The binder covers a patch of a protein-tyrosine-phosphatase where exposed tryptophan and tyrosine rings sit among acidic and polar side chains. It is a 66-residue minibinder that meets this surface mainly with two helices. All structures and binding outcomes here are computed predictions, not measurements.

Target: MKRICFVCLGNICRSPMAEFVMKKLDTKHQLEVESRATSNWEHGNPIHKGTRAIFDKYAIPYDSKKRSQMITTKDLEDFDVIIGMDEQNVRDLLDLSAGHFDDKIALFREGGVPDPWYTGDFEETYTLVKTGCLDWLNKLGS

Starting binder: QTEAEMKEDFFELREELKELNKEFKGNPEAMKDWEELQRDFDRAAVKKQNLGPYFDMIEDLRKKYQ

Each mutant is made from the best design so far. Edited residues are always the binder's, and target residues are marked as such.

## Mutant 1: M6→L

M6, in helix 1, rests against target W41. In simulations of the complex, the mutant is predicted to bind about as favorably as the starting design. Leucine reaches the same ring, so either hydrophobic side chain seems adequate. M6 stays.

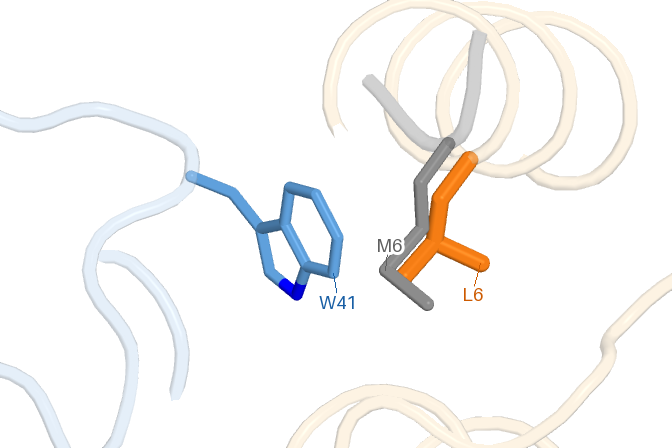
M6→L beside target W41, with the old side chain in gray, the new one in orange and target residues in blue. The close-ups each come from a single predicted structure, whose polar contacts are dashed; the description keeps to bonds found in a majority of the models.

## Mutant 2: F10→I, R43→F, K48→R

F10 contacts target W41. R43, in helix 2, lies against target Q88, near the like charge of target R91. Loop residue K48 hydrogen-bonds to target N40 and touches W41.

One would expect this mutant to bind much more weakly. I10 and F43 keep their packing partners, but R48 only grazes target N40, and binder R14 trades its salt bridge with target D115 for one with target E42. No single edit can be blamed.

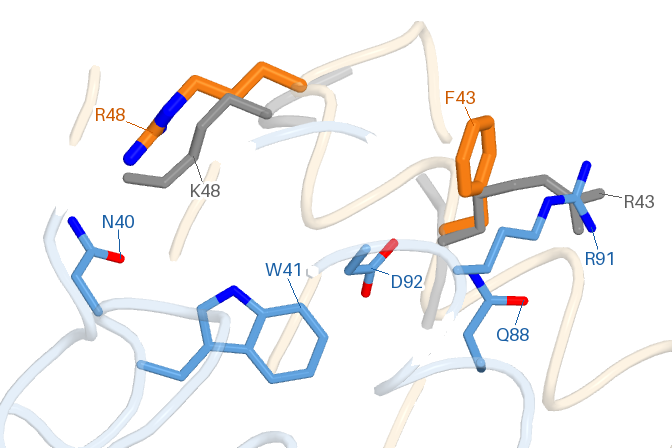
R43→F and K48→R with target N40, W41, Q88, R91 and D92.

## Mutant 3: R14→L, L17→M, N21→T

In helix 1, R14 pairs with target D115 and lies against target W117 and Y118. L17 also contacts that tyrosine, while N21 brushes it and target T119.

Predicted binding is impaired. L14 and M17 still meet the rings, but the salt bridge is gone, as is binder D42's hydrogen bond to target Y118. Those polar losses are plausible causes, though the edits are not separated.

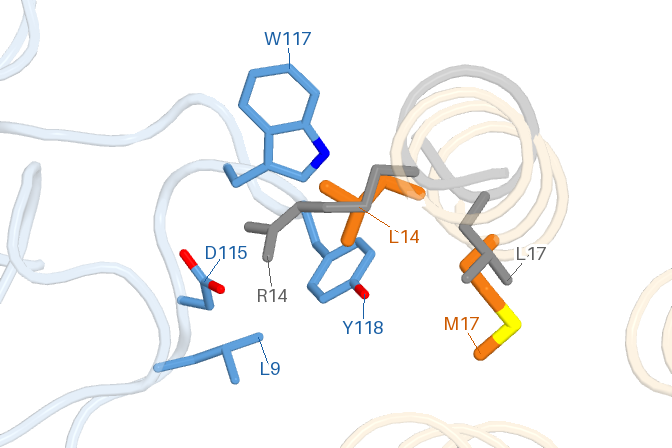
R14→L and L17→M with target D115, W117 and Y118.

## Mutant 4: R43→E

R43 touches target Q88 and sits close to target R91. In simulations, the mutant is predicted to bind far less favorably, with no reliable placement on the target. Glutamate might seem a natural partner for target R91, but target D92 and D95 are also in this area and may repel it.

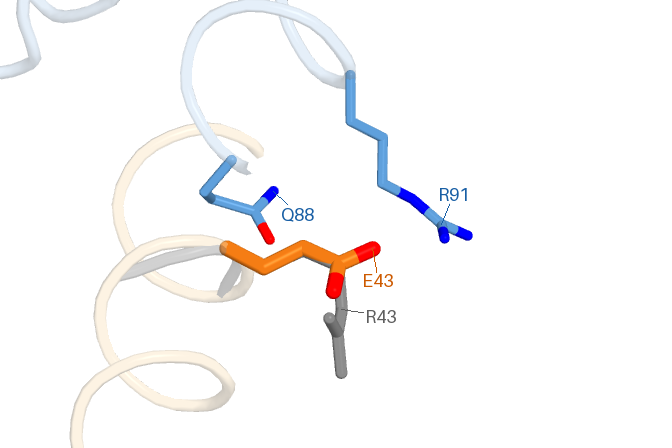
R43→E, laid onto the earlier design's pose, near target Q88 and R91.

## Mutant 5: M6→L, R43→K, K48→N

M6 and K48 both contact target W41, K48 also bonds to target N40, and R43 meets target Q88. Much weaker binding is expected. L6 and K43 keep their packing, while N48 loses the hydrogen bond and hardly reaches the ring. Since M6→L alone is about neutral, suspicion falls on the other two edits.

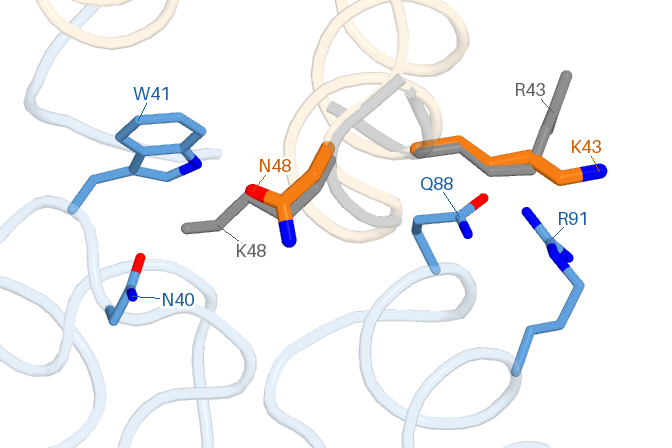
R43→K and K48→N with target N40, W41, Q88 and R91.

## Mutant 6: V46→I

V46, in helix 2, sits against target L9 and D92. Modelled binding is impaired. Isoleucine touches the same residues, but neighboring binder K47 loses its salt bridge to target D95. The extra carbon may nudge the helix out of place.

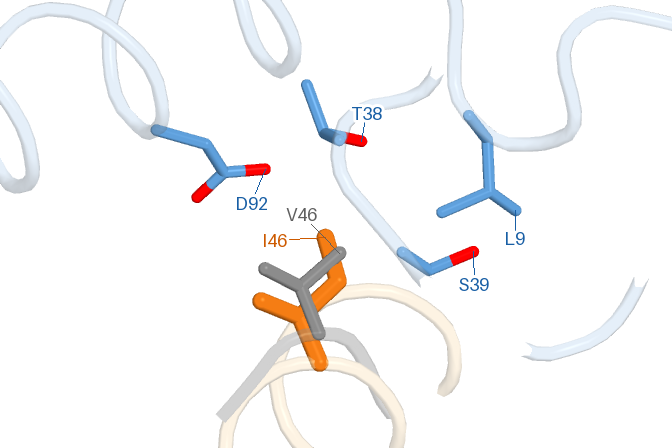
V46→I among target L9, T38, S39 and D92.

## Mutant 7: F10→M

F10 lays its ring against target W41. As modelled, the mutant binds far less favorably than the best design so far. Methionine still reaches the tryptophan, but binder M6 loses it, binder F11 leaves target E42, and R14 switches from target D115 to E42. That rearrangement also accompanies F10→I in mutant 2, suggesting that the aromatic ring holds helix 1 in position.

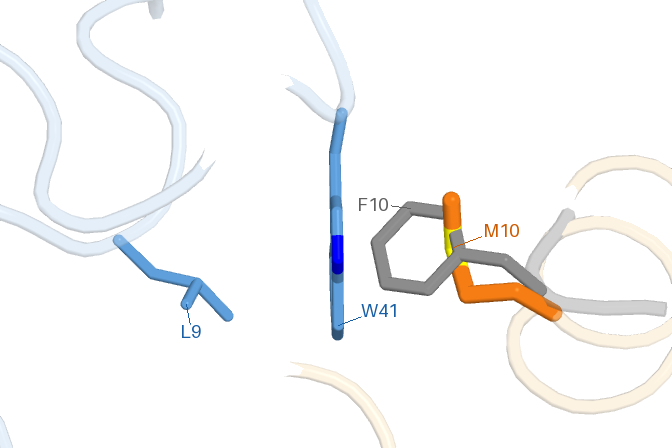
F10→M beside target L9 and W41.

## Mutant 8: K25→N

K25 is in a loop and only skims target T119. One would expect the mutant to bind about as tightly as before. Asparagine makes no lasting contact, so this position probably contributes little. K25 stays.

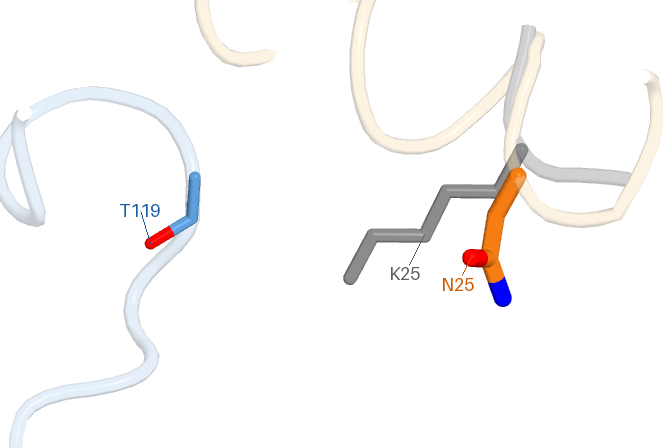
K25→N near target T119.

## Mutant 9: K7→L, E15→K, K47→M

K7 lies along target W41, E15 grazes target W117, and K47 forms a salt bridge with target D95. Binding is predicted to suffer. L7 and K15 make much the same contacts as their predecessors, while M47 has no consistent partner. The lost ion pair is a reasonable suspect, but it is not isolated here.

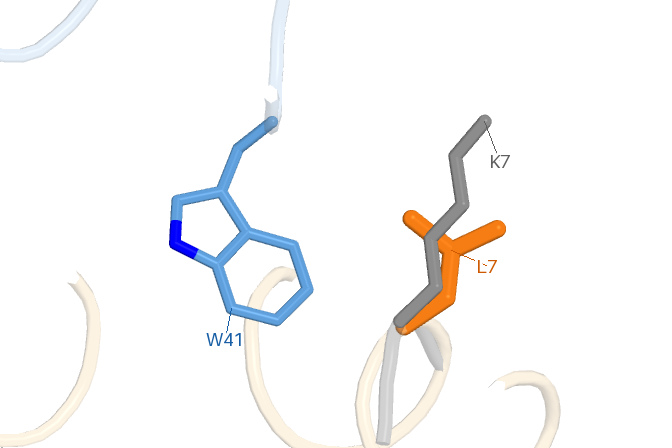
K7→L beside target W41.

## Mutant 10: L17→E

L17 provides a hydrophobic contact for target Y118. In the computed complex, the mutant binds far less favorably and finds no convincing pose. Putting a carboxylate against the ring probably costs both the packing and the water that the charge would prefer around it.

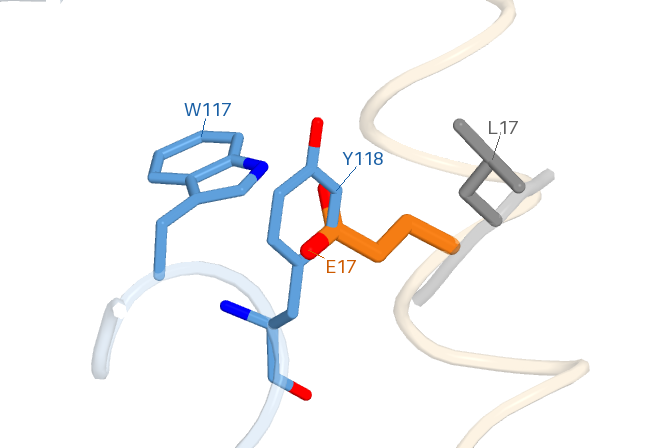
L17→E, laid onto the earlier design's pose, near target W117 and Y118.

## Mutant 11: R14→Y, A45→L, K47→R

R14 and K47 pair with target D115 and D95, respectively. A45, in helix 2, touches target W41 and makes a backbone hydrogen bond with it.

One would expect far weaker binding. The complex is too uncertain to read contacts from. Losing the charge at 14 and adding bulk at 45 could each contribute.

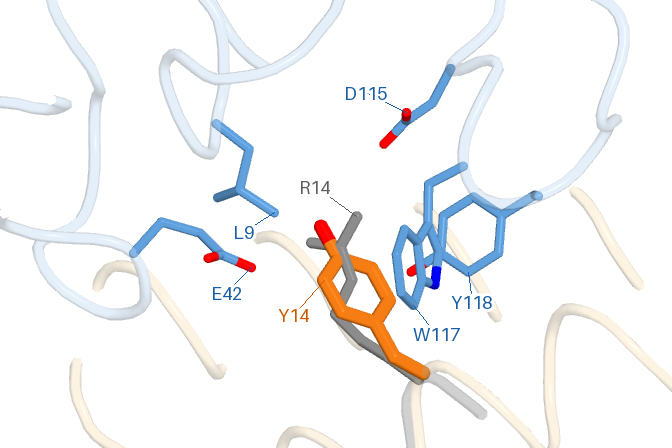
R14→Y with target E42, D115, W117 and Y118.

## Mutant 12: A45→M

A45 holds its small methyl group close to target W41. Predicted binding is badly impaired. Methionine keeps the backbone hydrogen bond and also reaches target L9, but binder V46 loses L9 and binder F11 loses target E42. A large side chain here may wedge the surfaces apart despite its added contact.

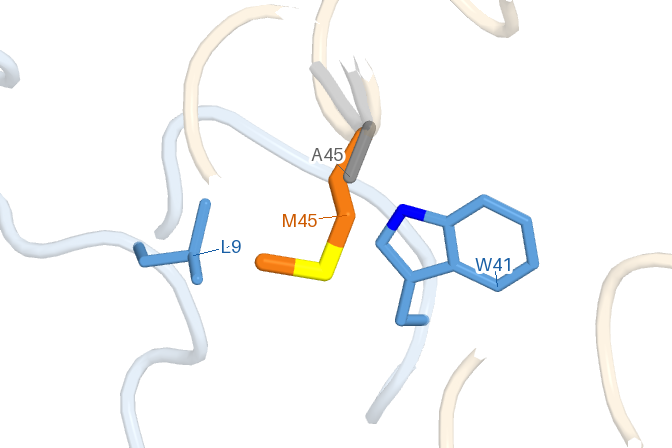
A45→M with target L9 and W41.

## Mutant 13: K18→V, R39→S, R43→H

K18, in helix 1, contacts target Y118. On helix 2, R39 brushes target Q88, and R43 lies against it, near target R91.

This mutant is predicted to bind more favorably, and it becomes the best design so far. V18 touches target W117 and Y118, S39 hydrogen-bonds to target Q88 and R91, and H43 hydrogen-bonds to target Q88 and D92. Shorter, largely neutral polar groups may suit this mixed-charge patch better than arginines, though the three edits share the credit.

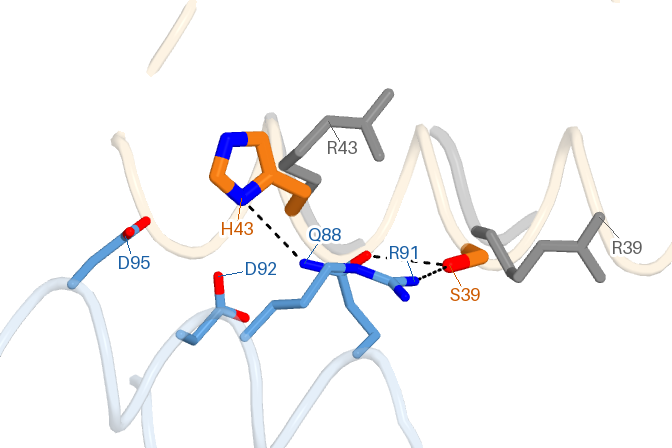
R43→H and R39→S with target Q88, R91, D92 and D95.

## Mutant 14: S39→T

The new S39 hydrogen-bonds to target Q88 and R91. One would expect the mutant to bind more weakly than the best design so far. Threonine loses both bonds and scarcely meets Q88, perhaps because its methyl group turns the hydroxyl away. S39 stays.

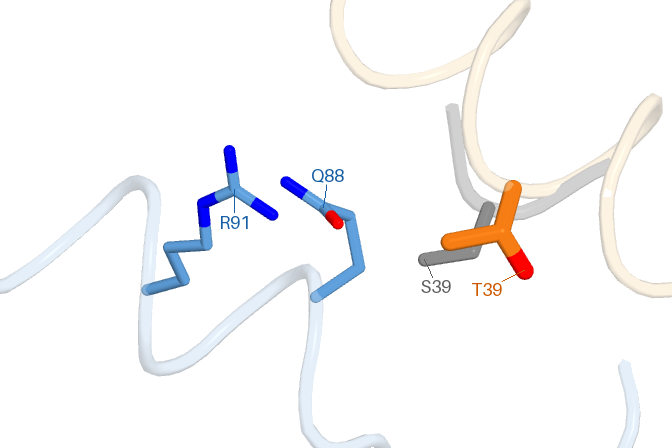
S39→T near target Q88 and R91.

## Mutant 15: D42→E

D42, in helix 2, touches target L9 and hydrogen-bonds to target Y118, although target D115 is close by. Computed binding is impaired. Glutamate loses the hydrogen bond and now lies near target D86 and D92 as well as D115. The longer side chain probably adds repulsion while missing the tyrosine.

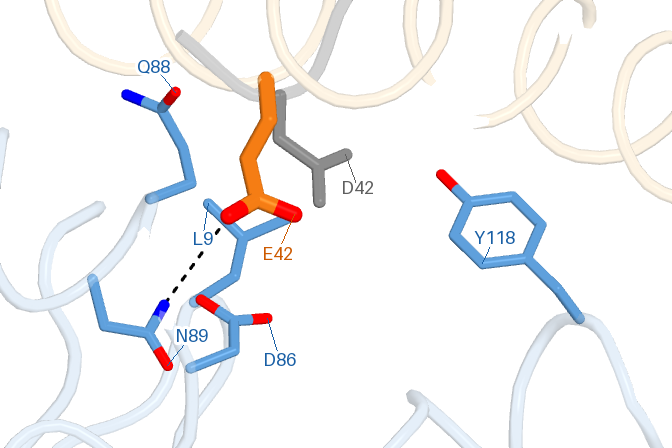
D42→E with target L9, D86, Q88 and Y118.

## Mutant 16: R14→E

R14 pairs with target D115, lies against target W117 and Y118, and in this design also hydrogen-bonds to Y118. The modelled mutant binds far less favorably, and no dependable pose emerges. Reversing the charge probably turns attraction to target D115 into repulsion. This fits the predicted losses in the mutants carrying leucine or tyrosine here.

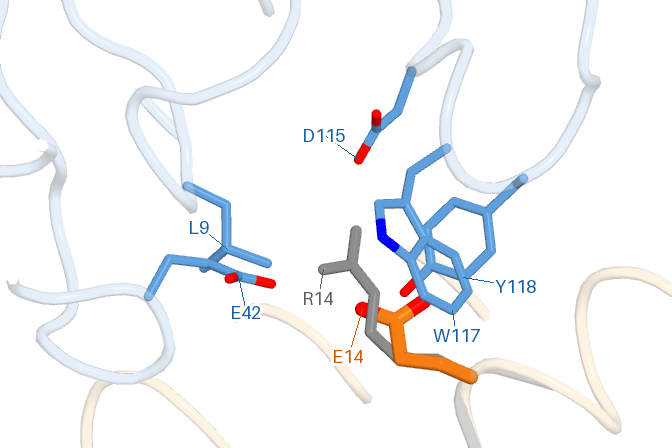
R14→E, laid onto the earlier design's pose, near target E42, D115, W117 and Y118.

## Mutant 17: Q38→V

Q38, in helix 2, rests against target Y118. One would expect the mutant to bind more tightly, and the edit is kept. Valine has the same partner, so the contacts alone do not explain the gain. A compact nonpolar group may simply suit the ring better than a flexible amide.

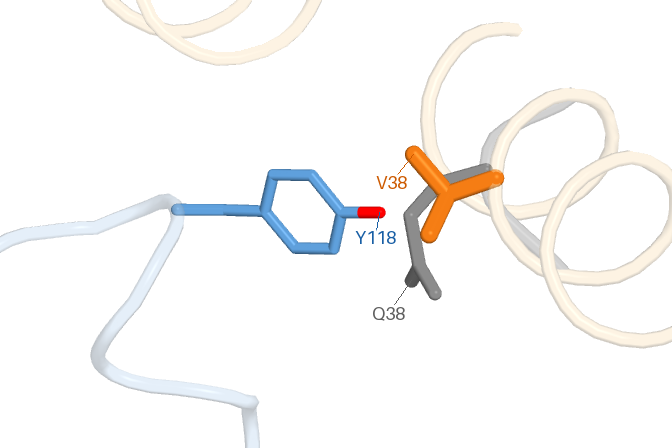
Q38→V beside target Y118.

## Mutant 18: V18→A

V18 contacts target W117 and Y118. Predicted binding is improved, and this edit is kept too. Alanine touches only the tyrosine, while binder N21 now settles against target T119. The smaller side chain may let helix 1 sit closer, and alanine also favors a helix more than valine does.

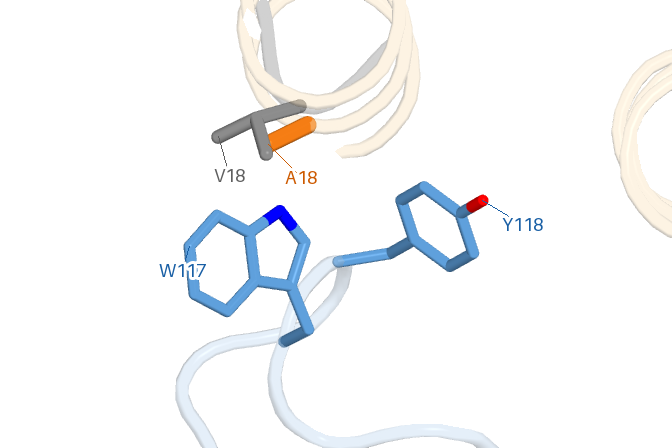
V18→A with target W117 and Y118.

## What this target wants from a binder

The best design overall is mutant 18, which carries K18→A, Q38→V, R39→S and R43→H. It is predicted to bind far better than the starting design, with a confidently modelled interface.

Final binder: QTEAEMKEDFFELREELAELNKEFKGNPEAMKDWEELVSDFDHAAVKKQNLGPYFDMIEDLRKKYQ

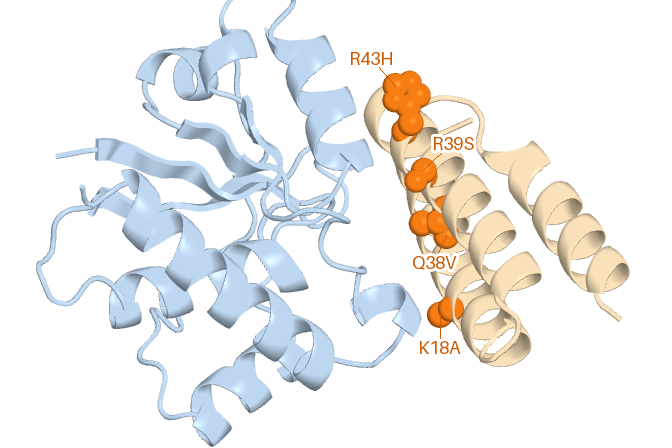
The final complex, with the target in pale blue, the binder in pale orange and side chains that differ from the start as orange spheres.

The predictions favor close packing around two aromatic sites. Target W41 is surrounded by binder M6, K7, F10, A45 and K48. Position 10 does best with phenylalanine and 45 with a small side chain, while 6 also accepts leucine. K48 adds a hydrogen bond to target N40. Target Y118 is surrounded by binder L17, A18, W34 and V38, where nonpolar groups are favored, with small ones at 18 and 38.

Among the polar contacts, the predictions favor arginine at binder position 14 to pair with target D115, and the short aspartate at 42 to bond to target Y118. Near target Q88, R91 and D92, they favor the combination of binder H43 and S39. Serine does better than threonine, although its hydrogen bonds are not evident in the final model.

The changes to avoid, by these predictions, are acids at binder positions 14, 17 and 43, loss of the ring at 10, and extra bulk at 42, 45 or 46, even when the larger side chain reaches more of the target.